User: The target is an antitoxin SocA-like Panacea domain-containing protein from Lactobacillaceae. What site does my 74-residue minibinder occupy?

Target: MSYQSMDIANLIVSLGIESEDYLTNLKLQKVLYFLNASFLVEKDKPLLDESFSRWTYGPVIESVYSEFKTYGSSPITETKPIIKTNGKPFDYDVIPFDVNKVGISADDLEDLKANFAQLNQFDPFTLVNKTHEESLWYEYEKAITTYSAPRYNNDEIKEYFSKHTSEQIWKK

Starting binder: MSDDDGRSSSARRAAWRARRRARAAALRRRVEAGGPNSPLGRRLARHASRATTLENALEPLQVDIDDEAQLEHR

Structure prediction before any mutation:
């Protein structure tokens, strides 16, 4: 079962805060991409419930980007509250993020933390460069510059990293 | 000559870095043309307070501009 993208994003942000190694929005997006790839390859399931978009600086989950957009290039210092709605206008709850309410299994959380620890050692532009070196990105570079690139497909991500094991940078 | 992935990757990285520098240089010229109190000049100043110098703030600002364009055109 995949998780809500904002729940995982908040979880990763909280790990950065706990370690005092804060993430920028740019780095968060690349970390989410490689974590999702690690789940596709090693656990045969996606981590996130949304597809990545192909942007100039690599893969992005647009909903997560929008939530942290106000930070610009600044380190993210707080998780974002979760909005629960019943579909009616102005009838929603704003709930603080609570890792215990994500519903993440112990196995998934352990794997996520271990892979995050490896990924967080890279600076954000190193991660961007690694995504640019993937055919999944560079074959679409023209479409990216003309705002017409399709989203990433999880099956293609899994296939790519299964064939390019040296690029599985989440491993020690 | 063989087309191994390692050599291709190095060439693509170099080309990407050159394009990043060119975009930052073009952004610098836009800021200079508009002046420090233009909307773009004020954005650069906000980045520079975090990045210690105006020059170091150009690339982070370019990233924000490019990503905003991607979001706006979706």
């Amino acid at each position: 079962m995949s998780y809500q993208s904002m729940d995982i994003a908040n979880l990763i942000v909280s790990l950065g805060i706990e370690s005092e190694d804060y993430l920028t929005n740019l780095k968060l997006q690349k970390v989410l991409y490689f974590l999702n790839a690690s789940f596709l390859v090693e656990k045969d399931k996606p981590l996130l419930d949304e597809s990545f978009s192909r942007w100039t600086y690599g893969p992005v989950i647009e909903s997560v980007y929008s939530e942290f957009k106000t930070y610009g290039s600044s380190p993210i210092t707080e998780t974002k509250p979760i909005i629960k709605t019943n579909g009616k206008p102005f009838d929603y709850d704003v709930i603080p993020f609570d890792v215990n309410k994500v519903g993440i299994s112990a196995d998934d959380l352990e794997d996520l933390k271990a892979n995050f620890a490896q990924l967080n050692q890279f600076d954000p532009f190193t991660l961007v460069n690694k995504t640019h070196e993937e055919s999944l990105w560079y074959e679409y570079e023209k479409a990216i510059t003309t705002y017409s690139a399709p989203r990433y497909n999880n099956d293609e991500i899994k296939e790519y990293f299964s064939k390019h094991t040296s690029e599985q940078i989440w491993k020690k | 000559m063989s087309d191994d992935d390692g050599r291709s990757s190095s060439a693509r990285r170099a080309a990407w870095r050159a394009r990043r520098r060119a975009r930052a240089a073009a952004l610098r010229r836009r800021v200079e043309a508009g002046g420090p109190n233009s909307p773009l000049g004020r954005r650069l100043a906000r980045h520079a307070s975090r990045a210690t110098t105006l020059e170091n703030a150009l690339e982070p600002l370019q990233v924000d501009i490019d990503d905003e364009a991607q979001l706006e055109h979706r």

Model: The site mixes aromatic, polar and acidic surfaces. Binder helix 1 lies by target H132, E133 and E141, helix 2 meets the loop around target S74, and helix 3 runs across target W55, Y57, Y65, F125 and Y147. All structures and binding changes here are computed predictions, not measurements.

User: Where does the S9R, R46E candidate stand relative to the starting binder?

Model: Level with it in predicted binding. In helix 1, S9 only grazes target E133, whereas arginine hydrogen-bonds to that residue's backbone and forms a salt bridge with target E167. Binder position 46 makes no lasting contact either way. The added contacts bring no clear benefit, so the start remains the incumbent.

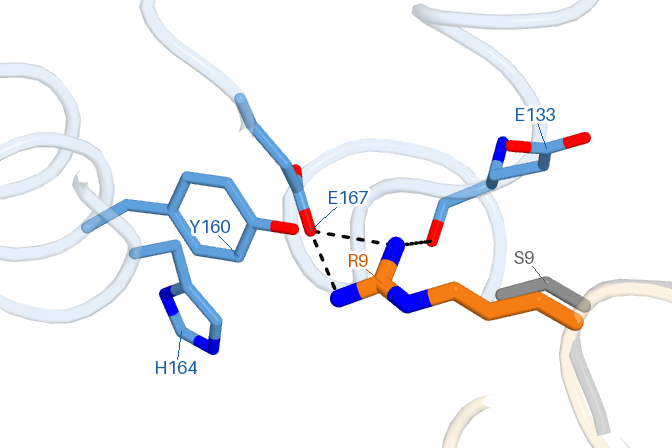
S9R near target E133 and E167, with the old side chain gray, the new one orange and target residues blue. These views use one predicted model apiece and draw its polar contacts as dashes; the text goes by what most predictions agree on, which may be fewer bonds.

User: Describe the binding consequence of Q70R with L71F.

Model: None, as predicted. In helix 3, F71 keeps leucine's packing against target W55 and Y65 and extends to S66 and K69. Binder R70 stays against target W55 and Y147 but loses glutamine's hydrogen bonds to target T56 and the I144 backbone. Gains and losses may cancel, and neither mutation is kept.

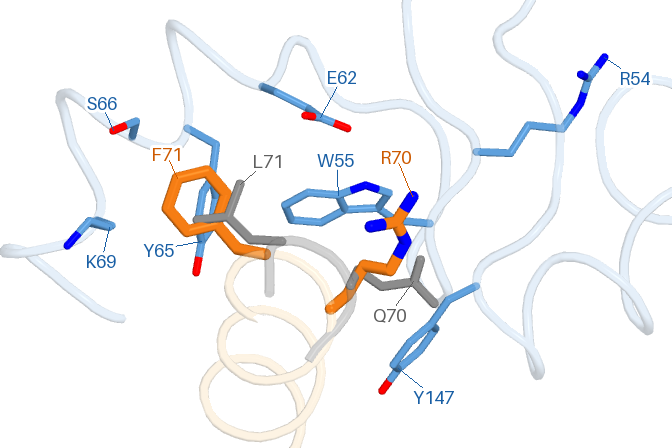
Q70R and L71F among target W55, Y65, S66, K69 and Y147.

User: How does W16S with V63L stack up against the incumbent?

Model: Far behind in predicted binding, with no reliable placement on the target. In the incumbent, W16 rests against target T56, Y57 and H132, and binder V63 against target Y57 and F125. Serine plausibly gives up the broad packing of tryptophan, and leucine may fit poorly, but their effects cannot be separated.

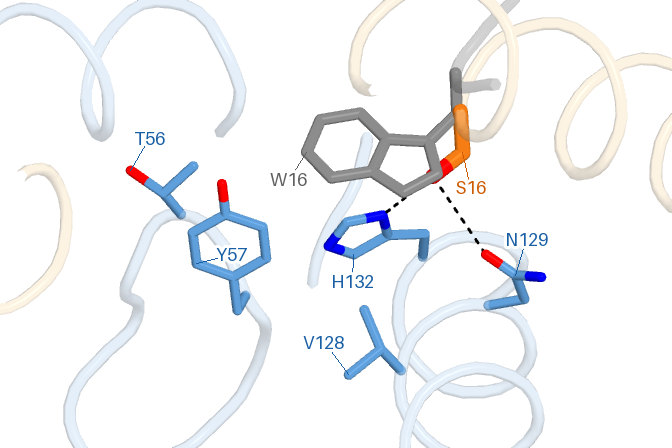
W16S beside target T56, Y57 and H132.

User: With R23I and L71F, is binding tightened or loosened?

Model: Loosened, by the look of the prediction, and the bound arrangement is uncertain. Binder R23 only brushes target T56 and Y57, so its contacts explain little. Since L71F is tolerated alongside Q70R, R23I is the likelier cause, though that is an inference.

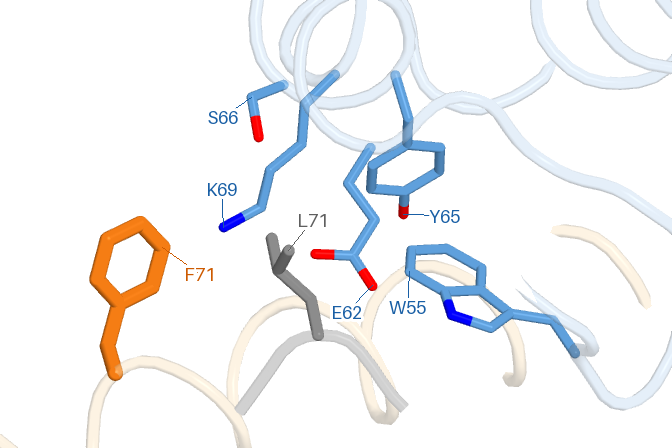
L71F laid onto the incumbent's pose, near target W55, Y65 and K69.

User: Rate A15R with P60L as positive, negative or null for affinity.

Model: Positive in the prediction, making this the new incumbent. Leucine 60 packs against target S73, which proline scarcely reaches, while binder position 15 has no stable contact before or after. Binder W16 also gains packing with target W137, and binder H47 a hydrogen bond to target S73. Removing proline may steady helix 3, although neither mutation is tested alone.

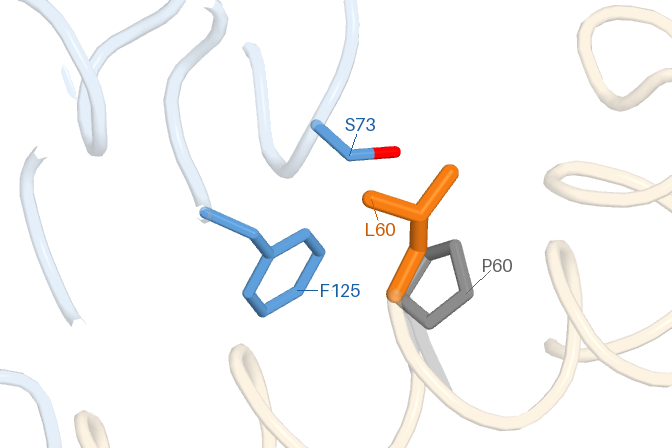
P60L near target S73 and F125.

User: Where does a candidate with S9R, R50H, E59Q and L71F stand?

Model: Ahead of the incumbent in predicted binding, so all four carry forward. Binder R9 packs against target E133 and pairs with the charge of target E167. Binder H50 keeps arginine's packing with target S74, adds a hydrogen bond there and reaches target P75. Binder Q59 settles against target F125, which glutamate only skims, and binder F71 again extends to target S66 and K69. Broader packing may help, but no single mutation can take the credit.

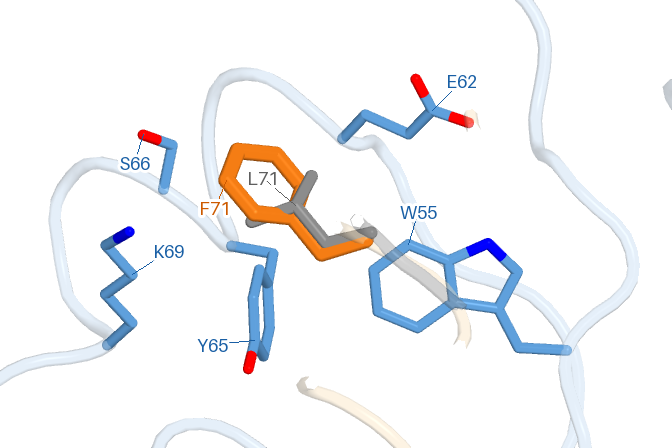
L71F beside target W55, Y65, S66 and K69.

User: What is the binding consequence of R9A with A69M?

Model: None is predicted, and the incumbent stays. Alanine 9 gives up the salt bridge to target E167, while methionine 69 leans on target Y147 just as alanine does. That salt bridge therefore looks dispensable, unless methionine compensates.

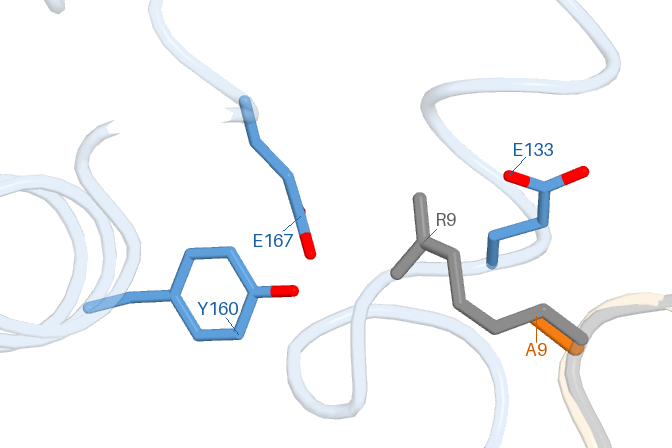
R9A near target E133, Y160 and E167.

User: How does R13F with A69V compare with the incumbent?

Model: Behind it in modelled binding. Phenylalanine 13 still touches target E133 but cannot form arginine's salt bridge. Valine 69 keeps the contact with target Y147. A bulky nonpolar ring beside an acid could be unfavorable, as could valine's low helix propensity, and this pair leaves the cause open.

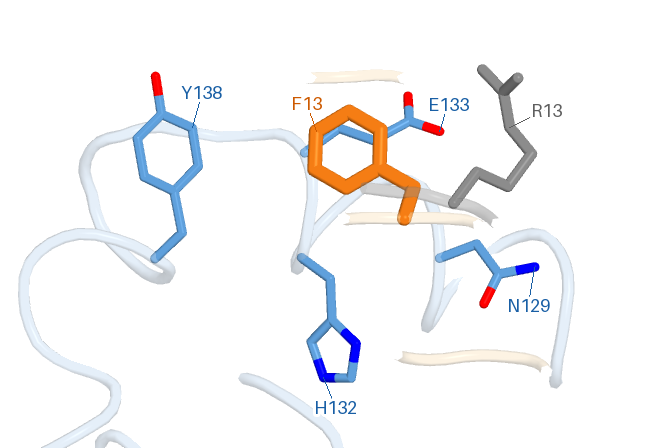
R13F among target N129, H132, E133 and Y138.

User: Do R19Q and A69L tighten or loosen binding?

Model: Seemingly neither, as computed, so both are dropped. Glutamine 19 loses the salt bridge to target E141, and leucine 69 maintains packing with target Y147. As with methionine, extra bulk at binder position 69 brings no evident advantage.

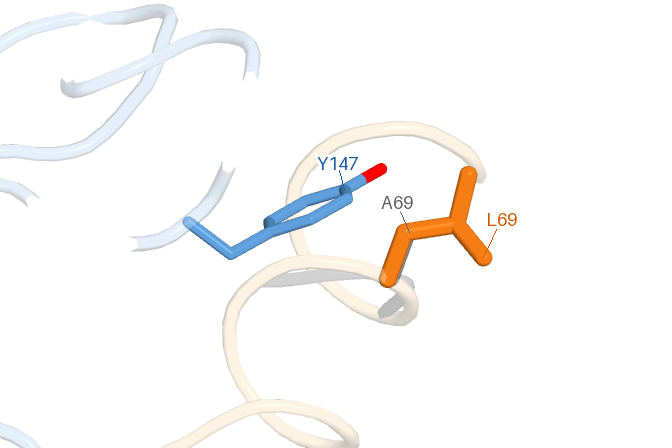
A69L beside target Y147.

User: Is R20H with V63D positive, negative or null for affinity?

Model: Strongly negative in the prediction, with no dependable bound structure. In the incumbent, R20 lies against target F125 and hydrogen-bonds to target N129, while binder V63 nestles among target L26, Y57 and F125. Burying aspartate's charge in that hydrophobic patch is probably costly, and the shorter histidine may also fail to reach arginine's partners.

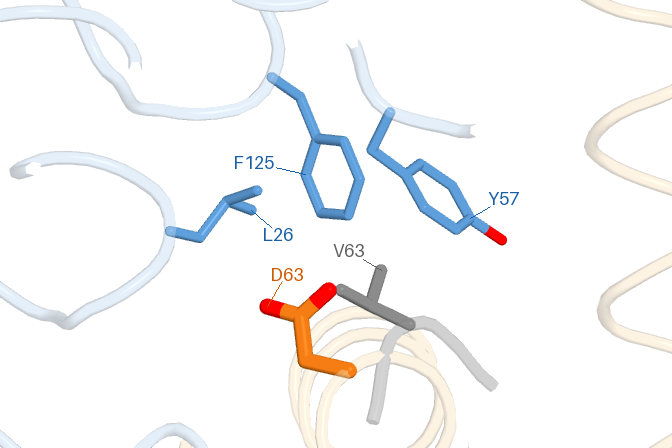
V63D laid onto the incumbent's pose, among target L26, Y57 and F125.

User: Where does R9F with R13N stand against the incumbent?

Model: Level in predicted binding, so nothing changes. Both new side chains touch target E133, but the salt bridges to target E133 and E167 disappear. This suggests that losing binder R13's charge is not enough to explain the decline with R13F and A69V.

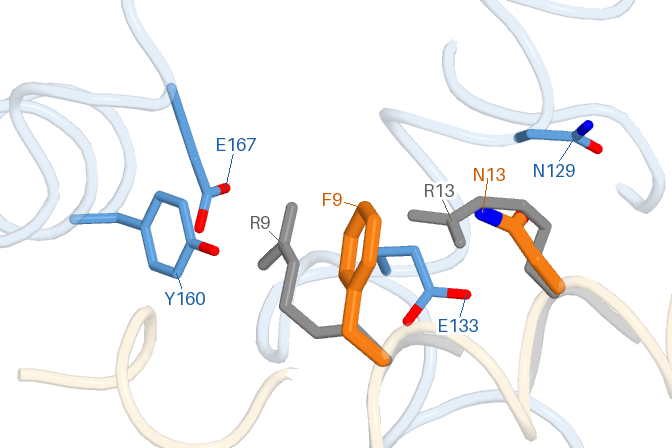
R9F and R13N near target N129, E133 and E167.

User: Give me a verdict on the effect of H47T with Q70R.

Model: Improvement, in predicted binding, and both join the incumbent. Threonine 47 preserves the hydrogen bond to target S73 without histidine's packing. Arginine 70 stays against target W55 and Y147, rings that can suit a cation, but loses the hydrogen bonds to target T56 and I144.

Elsewhere, binder W16 gains packing with target T56, and the backbone of binder E68 bonds to target Y65, while some contacts with target S73, S74 and Y147 lapse. Q70R shows no gain in its earlier pairing, so the benefit may depend on T47 or the changed background. The contacts do not settle it.

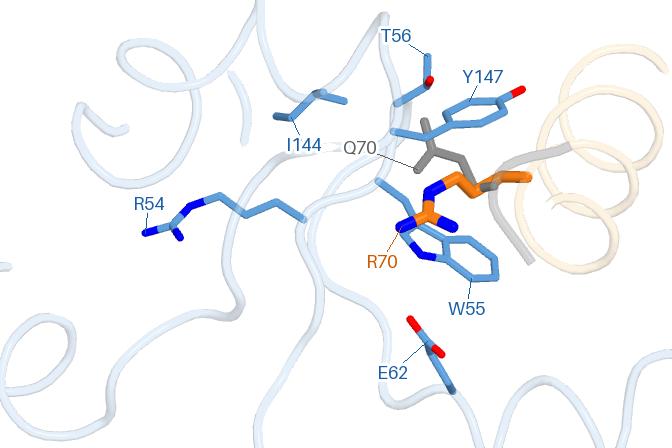
Q70R among target W55, T56, I144 and Y147.

User: How does R17E with E72D stack up?

Model: Roughly level in computed binding, and neither is kept. Glutamate 17 adds a hydrogen bond to target N129 where arginine has no regular partner, and binder position 72 stays out of contact. The new bond may merely replace one made with water.

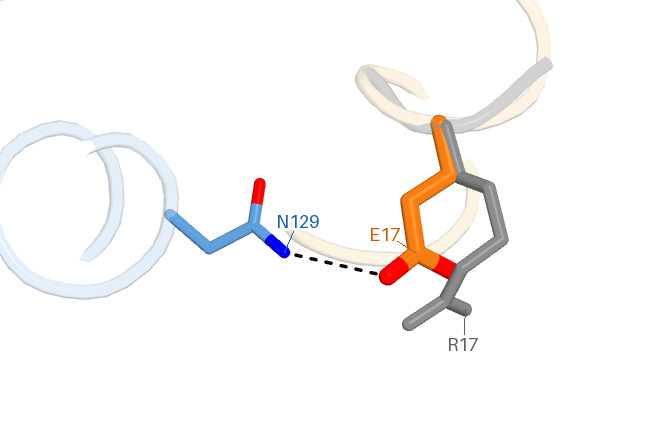
R17E beside target N129.

User: With R15F, N56E, D67N and H73N, is binding tighter or looser?

Model: Apparently neither, as modelled, so the incumbent holds. Binder R15 by now forms a salt bridge with target E141, which phenylalanine loses, and binder position 56 gives up a faint contact with target F125. Asparagine 67 retains packing with target W55 and Y65, as does asparagine 73 with target Y147. Those contacts seem not to require the original side chains.

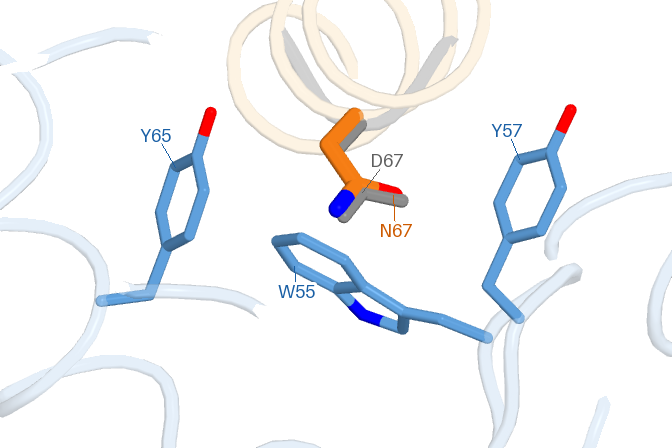
D67N near target W55, Y57 and Y65.

User: Rate D3E with E72D for affinity.

Model: Null, most likely, going by the prediction, and neither carries forward. Both mutations keep their negative charge, and neither position engages the target consistently before or after.

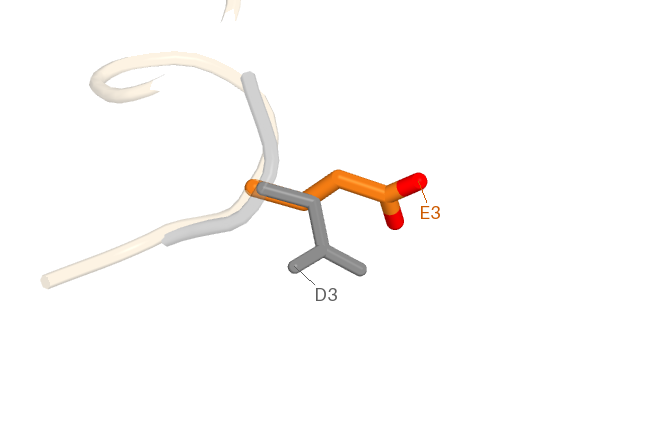
D3E, with no target residue close enough to be drawn.

User: Where does R9K with V63I stand relative to the incumbent?

Model: Level in expected binding, so the incumbent remains. Lysine 9 keeps the salt bridge to target E167 but loses the one that arginine now makes to target E133. Isoleucine 63 meets target L26, Y57 and F125 just as valine does, suggesting room for a slightly larger beta-branched side chain.

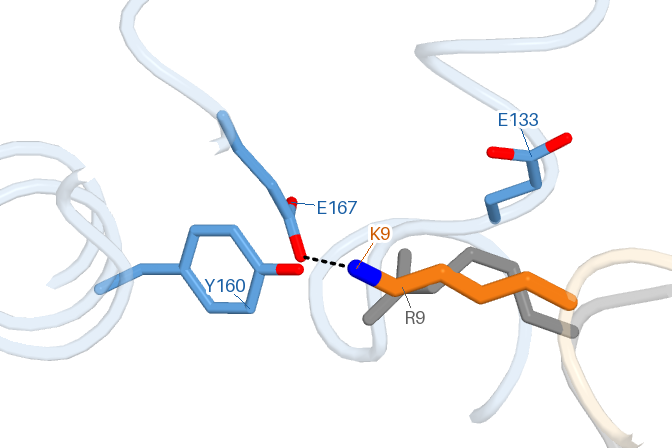
R9K near target E133, Y160 and E167.

User: Which design is best overall?

Model: The one carrying S9R, A15R, H47T, R50H, E59Q, P60L, Q70R and L71F. It is predicted to bind far better than the start, and its interface is modelled with confidence.

Final binder: MSDDDGRSRSARRARWRARRRARAAALRRRVEAGGPNSPLGRRLARTASHATTLENALQLLQVDIDDEARFEHR

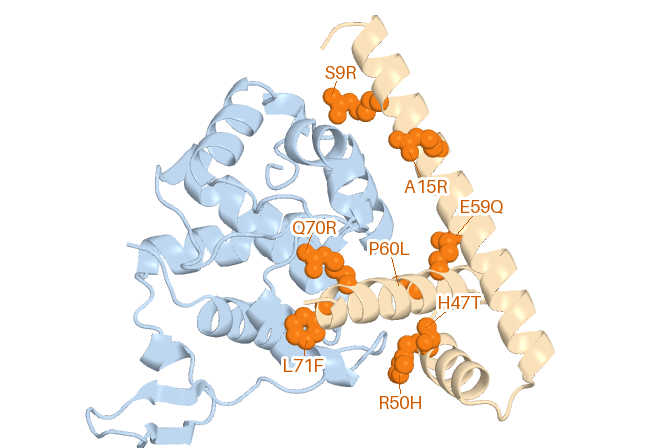
The whole final complex, with the target pale blue, the binder pale orange and side chains that differ from the start as orange spheres.

User: What does this target want from a binder?

Model: The predictions favor packing against its aromatic surfaces. Binder position 63 suits valine or isoleucine against target L26, Y57 and F125. Helix 1 supplies the large ring of W16 against target H132 and W137, and the long reach of binder R20 to target F125 and N129. These look like anchors, though the evidence comes from paired mutations.

Around them, the favored combination places binder Q59 and L60 against target F125, binder R70 against target W55 and Y147, and binder F71 across target W55, Y65, S66 and K69. Polar binder residues T47 and H50 meet the target loop from S73 to P75. Salt bridges from binder positions 9, 13, 15 and 19 appear more replaceable.

The predictions argue most strongly against combinations that shrink binder W16 or put a charge at 63 while shortening R20. They also disfavor R13F with A69V, and probably R23I.